Substitutions in an antibody Fv against a Cyclobacterium YCII-related domain-containing protein

The chemical problem at this site was its mixed surface. Across the target's helices and adjoining loops, hydrophobic side chains lay among charged and polar ones, so a binder had to cover the former without leaving the latter short of partners. All structures and effects on binding described here came from computation, and none was measured at the bench.

Target sequence: MKKYLAIYFGGATDSEKSTPMDENLQKEFMDAWAKWAVNHKDSVVDFGCPLGRAKSVNQYGVGDKENKMIAYSIVHAESHEQAASIFIEHPHLNLHSHNSIEIIKMRHLPEMD

Starting heavy and light chains: VH: DVQLQESGPSLVKPSQTLSLTCSVTGDSSIFGRWSWIRKFPGNRLEYMGFVPLRIEPYYNPSLKSRISITRDTSKNQYYLDLNSVTTEDTATYYCANLAEGYWGQGTLVTVSA VL: DIVLTQSPATLSVTPGNSVSLSCRASQSISIYLHWYQQKSHESPRLLIKYATQSLSGIPSRFSGSGSGTDFTLSINSVETEDFGMYFCQQYMGPNRTFGGGTKLEIK

Folding the sequences together gives this model.
């Protein structure tokens, strides 16, 4: 079993941002995410959490970073393709037009001892 | 468990609009992906499209100018409208959640003068 | 569109024998292929997802293999309730196209 990082990207259009989710819709979305997690509990390593604003650090100092990464999860799978299949029709993809999920293999660091 | 039931007329005249309803009951999510599929005489299956919650529906390009798939979330119902039908549209129509393998029983619609 | 070609169109078999059904895609679809069974007067029944994944409640005599463009559904020791239509469906593109089907019938 290999580990994969899933990064959830927000892609709401200007029109979709002008019609925000009400409290009932937010609850339905969280319930759908929870159902997805239960259905895949043998594959999910870390359900993850929402991500806030980013800071960037480079050779010139610290600044703010604008990006669309809004949550993450970590899963196990036998292959990259199987890891991606866990997220097909995930509730996130049904929320906003350009929402997406990127599934990235987590590579092992070399062992030192 | 989730149950799907198609309903609507069994006979439609050429040039009219075929209108069907899919009623979903049981432990389902409004963030699920609900599709329409039809089976022609001779056992050929055709994917027609799906309707998500907050984004644009997807339609099979071969049907794009004639098809509309809509939903009523409060009733947990999904609707198929197929305009300007011909005898070539005679088929058994199914609604389904393909990712989870739930299918309705299907309804035969005959298009004839 | 991604075209799926199933062969043979009809497969006659004596119960107890094993069979293999073929599905070939017009372009690579990686592992994103499902297999369905449909008996007369019934809705399609999902047998295998993502080329090889077994499902709870599906007899173990059904298995799937392949990736890319060539896929196989194997039925080990066919039983009388297995006769009917078998369809492959691709799940890679938004137009979830089906193959033309293979009819499994008693020899």
């Amino acid at each position: 079993m290999k580990k994969y990082l899933a990064i959830y990207f927000g892609g709401a259009t200007d029109s979709e941002k002008s019609t925000p989710m009400d409290e009932n819709l937010q609850k339905e979305f969280m319930d759908a995410w929870a159902k997805w997690a239960v259905n895949h509990k043998d594959s999910v390593v870390d359900f993850g959490c929402p991500l806030g604003r980013a800071k960037s650090v480079n050779q010139y100092g610290v600044g703010d970073k604008e990006n669309k990464m809004i949550a993450y999860s970590i899963v196990h799978a036998e292959s990259h393709e199987q890891a991606a299949s866990i997220f097909i029709e995930h509730p996130h993809l049904n929320l906003h037009s350009h929402n997406s999920i990127e599934i990235i293999k987590m590579r092992h660091l070399p062992e030192m001892d | 468990d989730v149950q799907l039931q198609e309903s609507g007329p069994s006979l439609v005249k050429p040039s009219q609009t075929l209108s069907l309803t899919c009623s979903v009951t049981g432990d389902s999510s409004i963030f699920g992906r609900w599709s329409w599929i039809r089976k022609f005489p001779g056992n050929r299956l055709e994917y027609m499209g799906f309707v998500p919650l907050r984004i644009e529906p997807y339609y099979n390009p071969s049907l794009k100018s004639r098809i509309s798939i809509t939903r009523d979330t409060s009733k947990n119902q999904y609707y198929l409208d197929l305009n300007s039908v011909t005898t070539e549209d005679t088929a058994t129509y199914y609604c389904a959640n393909l990712a989870e393998g739930y299918w309705g029983q299907g309804t035969l619609v005959t298009v004839s003068a | 569109d991604i075209v799926l070609t199933q062969s043979p169109a009809t497969l006659s078999v004596t119960p107890g024998n094993s069979v293999s059904l073929s599905c070939r895609a017009s372009q690579s679809i990686s592992i994103y292929l499902h297999w369905y069974q449909q008996k007369s007067h019934e809705s399609p029944r999902l047998l295998i997802k993502y080329a090889t994944q077994s499902l709870s409640g599906i007899p173990s005599r059904f298995s799937g293999s392949g990736s890319g463009t060539d896929f196989t559904l194997s039925i080990n020791s066919v039983e009388t309730e297995d006769f009917g239509m078998y369809f492959c469906q691709q799940y890679m593109g938004p137009n979830r196209t089906f193959g033309g089907g293979t009819k499994l019938e008693i020899k």

Residues were numbered sequentially along each chain, not by an antibody convention. Each round was built on and compared with the baseline, the best design up to that point.

Round 1. Upon heavy P52A, in CDR-H2, the complex was predicted to form more readily. Proline had only grazed target N94, whereas alanine packed against it. Heavy R33 gained a hydrogen bond to N94, and heavy I55 packed there too. In exchange, the backbones of heavy G32 and L53 lost their hydrogen bonds to N94, and heavy R54 lost one to the backbone of target T19. Removing the proline ring may have let the loop settle more closely around the asparagine. P52A entered the baseline.

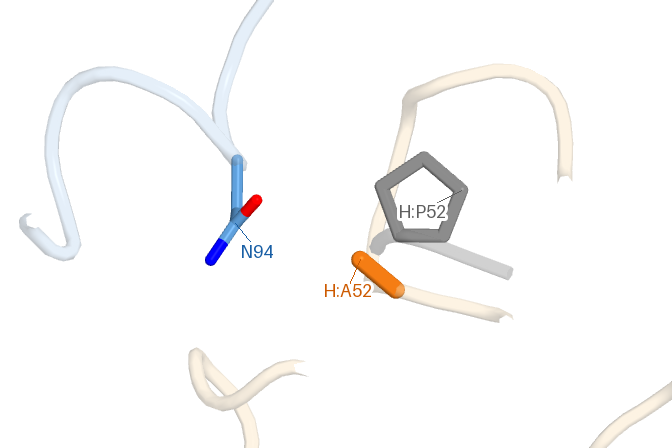
Heavy P52A beside target N94, with the old side chain in gray, the new one in orange and the target in blue. In every panel, a dashed line is a polar contact in that particular model; only those that persist from model to model count as bonds in the text.

Round 2. With heavy S28T in CDR-H1 and light M92S in CDR-L3, predicted binding was essentially unchanged. Heavy position 28 only brushed target K35 as either serine or threonine, and light position 92 made no lasting contact in either form. Light Y32 stopped packing on target E81, at no evident cost. Both substitutions seemed too peripheral to matter, and neither was kept.

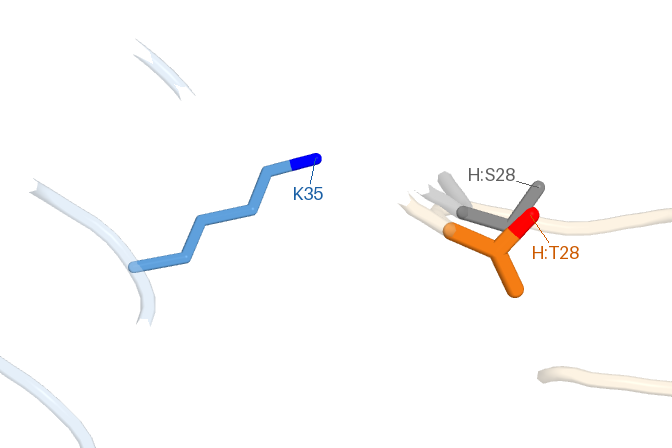
Heavy S28T near target K35.

Round 3. With heavy I30L in CDR-H1 and light Y32W in CDR-L1 applied, modelled binding was reduced. Leucine packed on target E28 as isoleucine had. Tryptophan preserved the tyrosine's packing on target E81, S85 and I88 but, lacking its hydroxyl, did not reproduce the hydrogen bond to the E81 backbone. That loss was a plausible cause, although the two substitutions were not separated. The baseline stood.

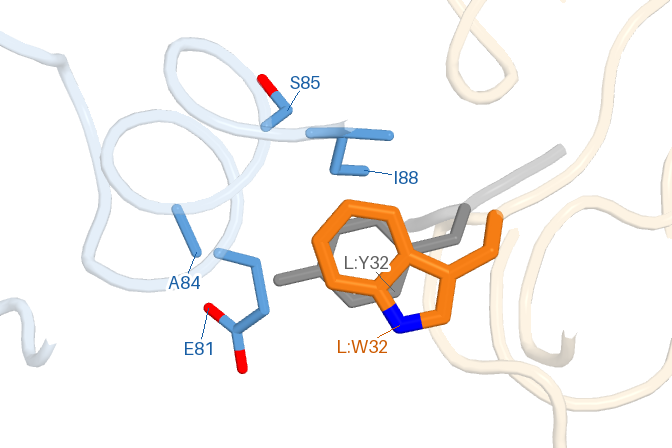
Light Y32W among target E81, A84, S85 and I88.

Round 4. For heavy S29N in CDR-H1 with heavy E56P in CDR-H2, the takeaway was that predicted binding improved. Serine had skimmed target A32 and K35, and asparagine skimmed only A32. Glutamate had made no lasting contact, while proline just reached target S97. These faint contacts did not explain the gain. Proline might have stiffened the loop, but neither substitution could be credited alone. Both were carried forward.

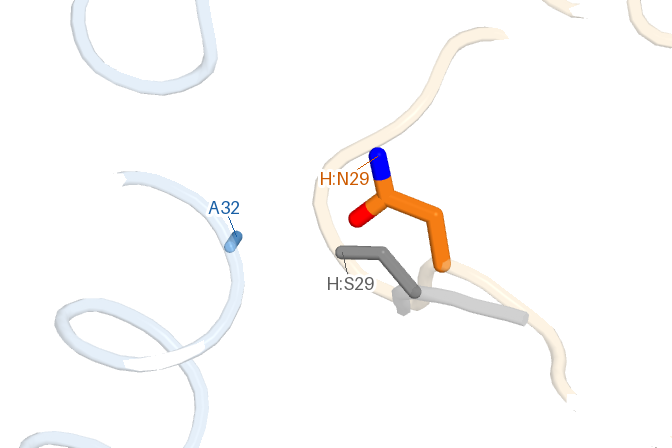
Heavy S29N beside target A32.

Round 5. Heavy I30T in CDR-H1, paired with light P94K in CDR-L3, was expected to leave binding much as it was. The smaller, more polar threonine still packed on target E28, suggesting that this contact did not need a large hydrophobic group. Light position 94 had no steady partner on the target as proline or lysine. Neither substitution was adopted.

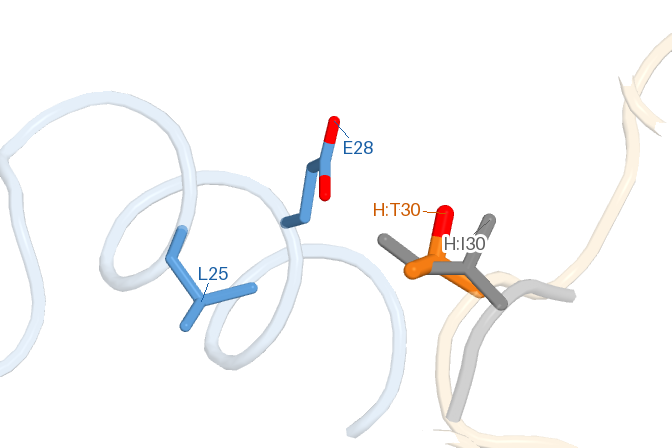
Heavy I30T near target L25 and E28.

Round 6. The variant carrying heavy I30M and heavy G32S, both in CDR-H1, was computed to bind about as tightly as the baseline. Methionine took over the packing on target E28, and serine, like glycine, made only glancing contact with target N94. Heavy N29 gained packing on target A32. Position 30 again appeared tolerant, and the baseline was retained.

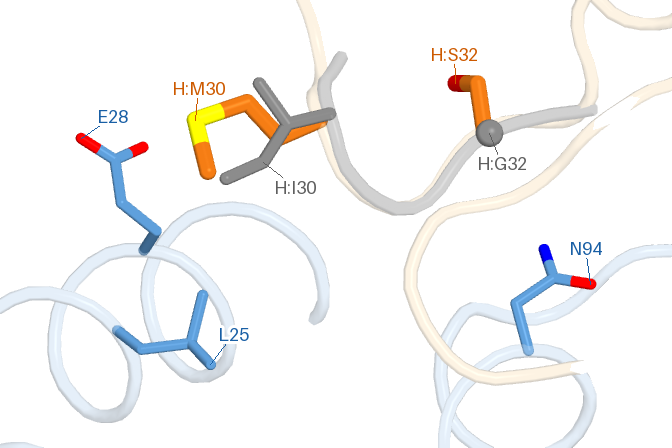
Heavy I30M and G32S with target L25, E28 and N94.

Round 7. Upon heavy R54G in CDR-H2 and light Y50D in CDR-L2, the complex was predicted to form less readily. Arginine had hydrogen-bonded to the backbones of target T19 and L95 and packed on L95. Glycine offered only a backbone-to-backbone hydrogen bond with target N94. Aspartate traded the tyrosine's packing on target S85 and I88 for a hydrogen bond to S85. In addition, light Y32 lost its packing on I88, and light Y91 lost both packing and a hydrogen bond with target E89. The new polar contacts apparently could not make up for two large side chains, though the cost could not be divided between them. Both substitutions were dropped.

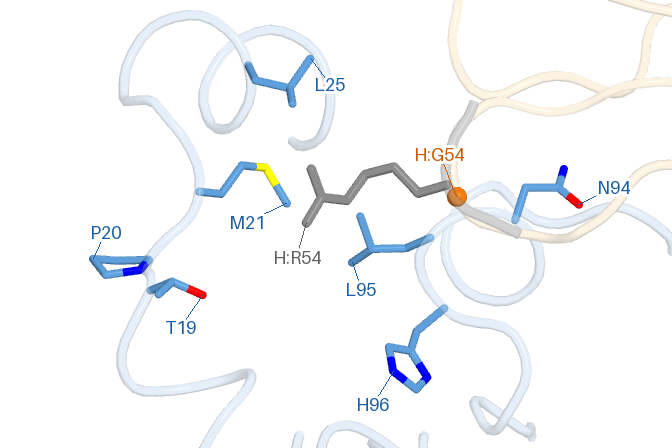
Heavy R54G with the surrounding target residues, including T19, M21, N94 and L95.

Round 8. The variant with heavy L53G in CDR-H2 and heavy E100Y in CDR-H3 was improved in predicted binding. Leucine had lain at the edge of target L25, and glycine lay at the edge of target N94. Where glutamate had scarcely reached target K35, tyrosine packed on K35 and N39 and hydrogen-bonded to the backbone of target W36. Heavy N29 gained packing on target E28 and A32 and a hydrogen bond to the E28 backbone, while heavy F31 lost its packing on A32. The gain could have reflected the tyrosine's contacts, the removal of a charge or the backbone freedom of glycine. Both substitutions joined the baseline.

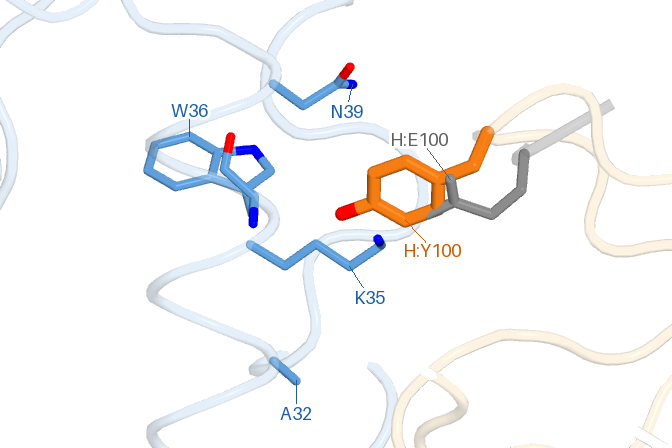
Heavy E100Y beside target A32, K35, W36 and N39.

Round 9. With heavy Y100G applied in CDR-H3, modelled binding was maintained. Glycine retained none of the tyrosine's contacts with target K35, W36 and N39. Heavy Y102 also lost a hydrogen bond to K35, and heavy A99 and light R96 stopped packing on target E89. The tyrosine's contacts therefore seemed dispensable, and the previous gain may have owed more to L53G or to removing the glutamate. Y100 stayed in the baseline.

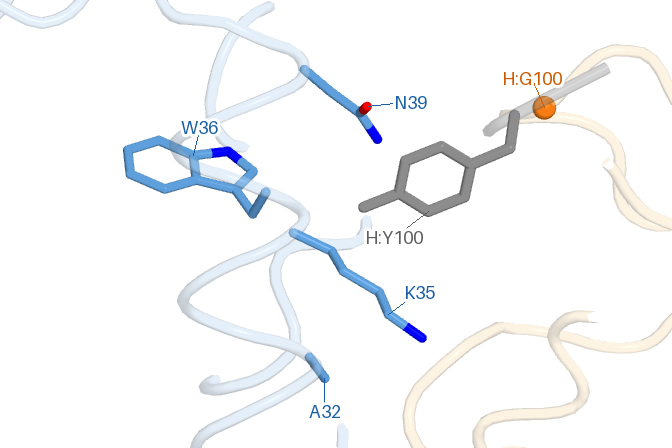
Heavy Y100G beside target A32, K35, W36 and N39.

Round 10. For heavy Y100N in CDR-H3 with light T52S in CDR-L2, predicted binding held steady. Asparagine gave up the tyrosine's contacts and only brushed target N39, and serine lost the threonine's marginal contact with target Q82. The backbone of heavy D27 gained a hydrogen bond to target K35 as heavy Y102 lost its own, and light R96 lost packing on target E89. This supported the view that heavy position 100 did not need a ring. Neither substitution was kept.

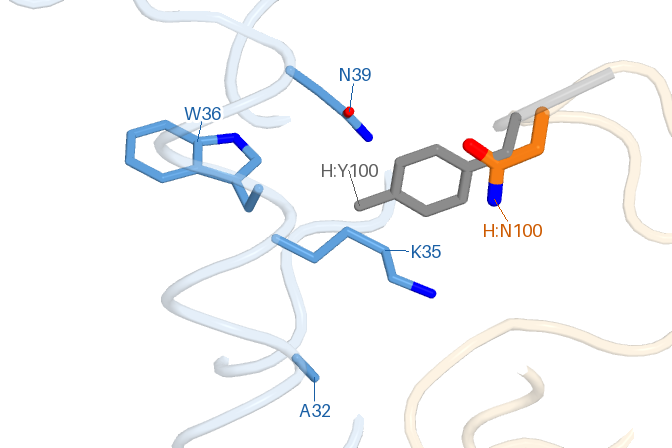
Heavy Y100N near target K35, W36 and N39.

Round 11. Heavy F31L in CDR-H1, together with heavy Y100M in CDR-H3, was expected to weaken binding. Phenylalanine had packed on target L25, E28, F29 and L95. Leucine reached only F29 and L95, though the backbone hydrogen bond to target N94 survived. Methionine barely met target N39. Heavy N29 lost packing on E28, heavy I30 lost packing on L25, and heavy R54 lost its hydrogen bond to the target T19 backbone. Since position 100 had tolerated other replacements, F31L was the likelier cause. The baseline stood.

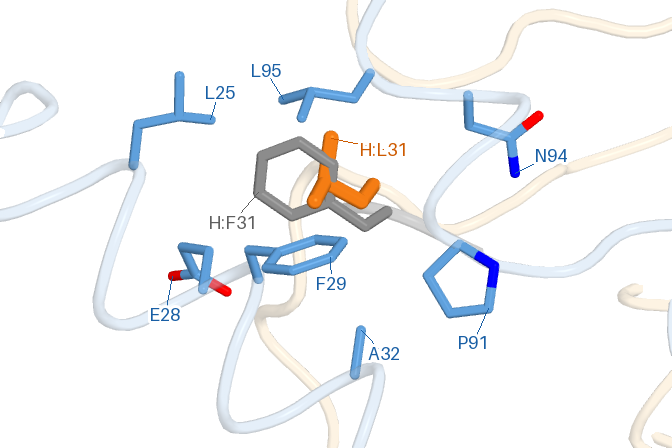
Heavy F31L among target L25, E28, F29, N94 and L95.

Round 12. The heavy F31V variant, altered only in CDR-H1, was computed to bind less tightly than the baseline. Valine packed on target F29 and P91 and kept the backbone hydrogen bond to N94, but no longer reached L25, E28 or L95. Heavy N29 lost packing on E28, heavy I30 lost its backbone hydrogen bond to E28, and heavy R54 again let go of target T19. This single substitution suggested that a small hydrophobic group could not span the patch covered by the ring. F31 was retained.

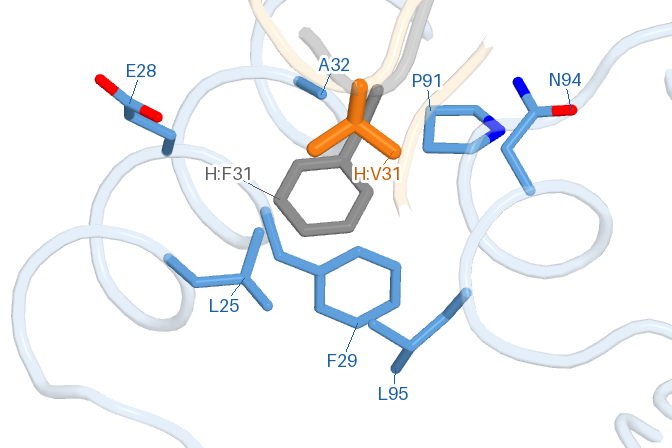
Heavy F31V among target L25, E28, F29, P91 and L95.

Round 13. Upon heavy A52Y, in CDR-H2, the complex was predicted to form far less readily. Tyrosine packed on target N94 as alanine had, but heavy I55 lost its packing on N94, heavy R54 on target M21, and light R96 on target E89. The bulky ring probably crowded a tight space and displaced its neighbours, consistent with alanine also having outperformed proline here. A52 was kept.

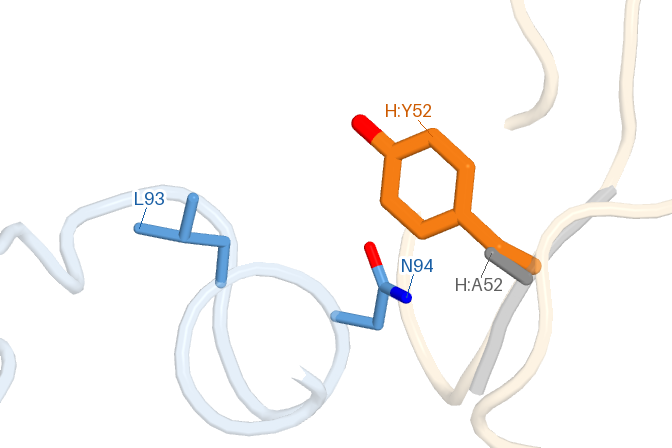
Heavy A52Y beside target L93 and N94.

Round 14. With light T52S alone, in CDR-L2, predicted binding was about the same. The threonine's faint contact with target Q82 disappeared, so its methyl group seemed to contribute little. The baseline did not change.

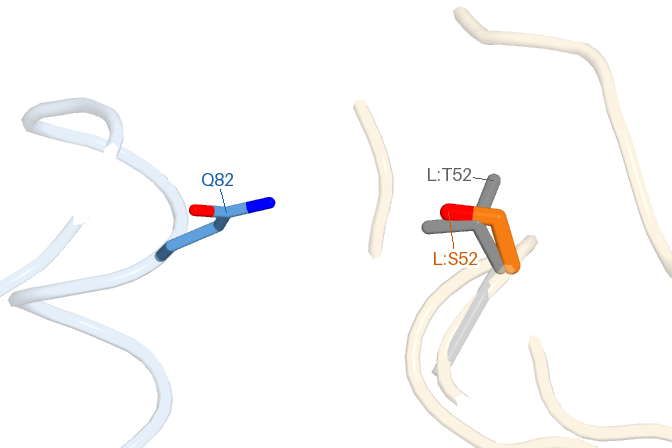
Light T52S near target Q82.

Round 15. With heavy F31T in CDR-H1 and light Q53N in CDR-L2 applied, modelled binding was reduced. Threonine only grazed target E28 and A32, losing the ring's packing and the backbone hydrogen bond to target N94. Heavy N29 and I30 lost their hydrogen bonds with E28, and N29 its packing there. Light N53 hydrogen-bonded to target Q82, where glutamine had only brushed Q82 and S85. Given the other variants at heavy position 31, the missing ring was the probable cause. Neither substitution was adopted.

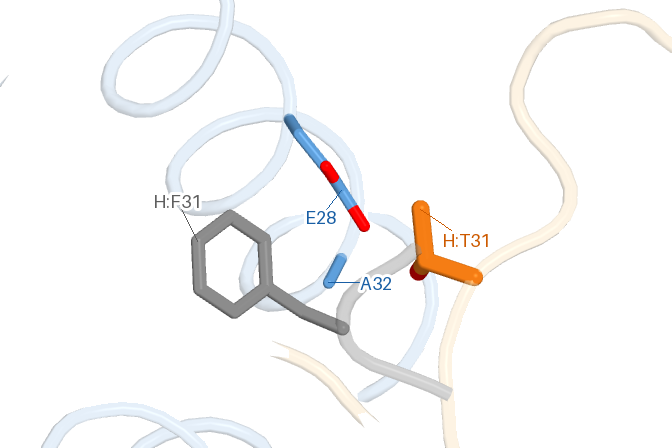
Heavy F31T near target E28 and A32, with the old binder laid onto the new pose.

The best design overall was the baseline set in round 8, carrying heavy S29N, P52A, L53G, E56P and E100Y with the light chain unaltered. Its interface was modelled with confidence, and its predicted binding was far better than that of the starting design.

Final heavy and light chains: VH: DVQLQESGPSLVKPSQTLSLTCSVTGDSNIFGRWSWIRKFPGNRLEYMGFVAGRIPPYYNPSLKSRISITRDTSKNQYYLDLNSVTTEDTATYYCANLAYGYWGQGTLVTVSA VL: DIVLTQSPATLSVTPGNSVSLSCRASQSISIYLHWYQQKSHESPRLLIKYATQSLSGIPSRFSGSGSGTDFTLSINSVETEDFGMYFCQQYMGPNRTFGGGTKLEIK

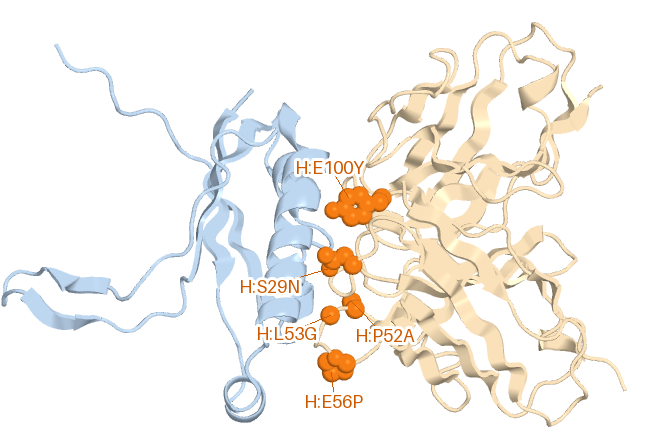
The whole final complex, with the target in pale blue, the binder in pale orange and the side chains that differ from the start as orange spheres.

The predictions favored a large aromatic side chain at heavy position 31, spanning target L25, E28, F29 and L95, and a small one at heavy position 52, with heavy R33 and I55 helping to surround target N94. They favored keeping the long arginine at heavy position 54, which reached the T19 backbone, and the tyrosines at light positions 32 and 50 over target S85 and I88, although these were changed only in pairs. Light Y91 and R96 answered target E89 with a hydrogen bond and a salt bridge, but were never varied. Heavy N29, G53 and P56 belonged to favorable pairs without individual credit, while heavy positions 30 and 100 and light position 52 appeared permissive. The changes to avoid, by these predictions, were shrinking heavy F31, stripping away heavy R54 and light Y50 together and, above all, placing a bulky ring at heavy position 52.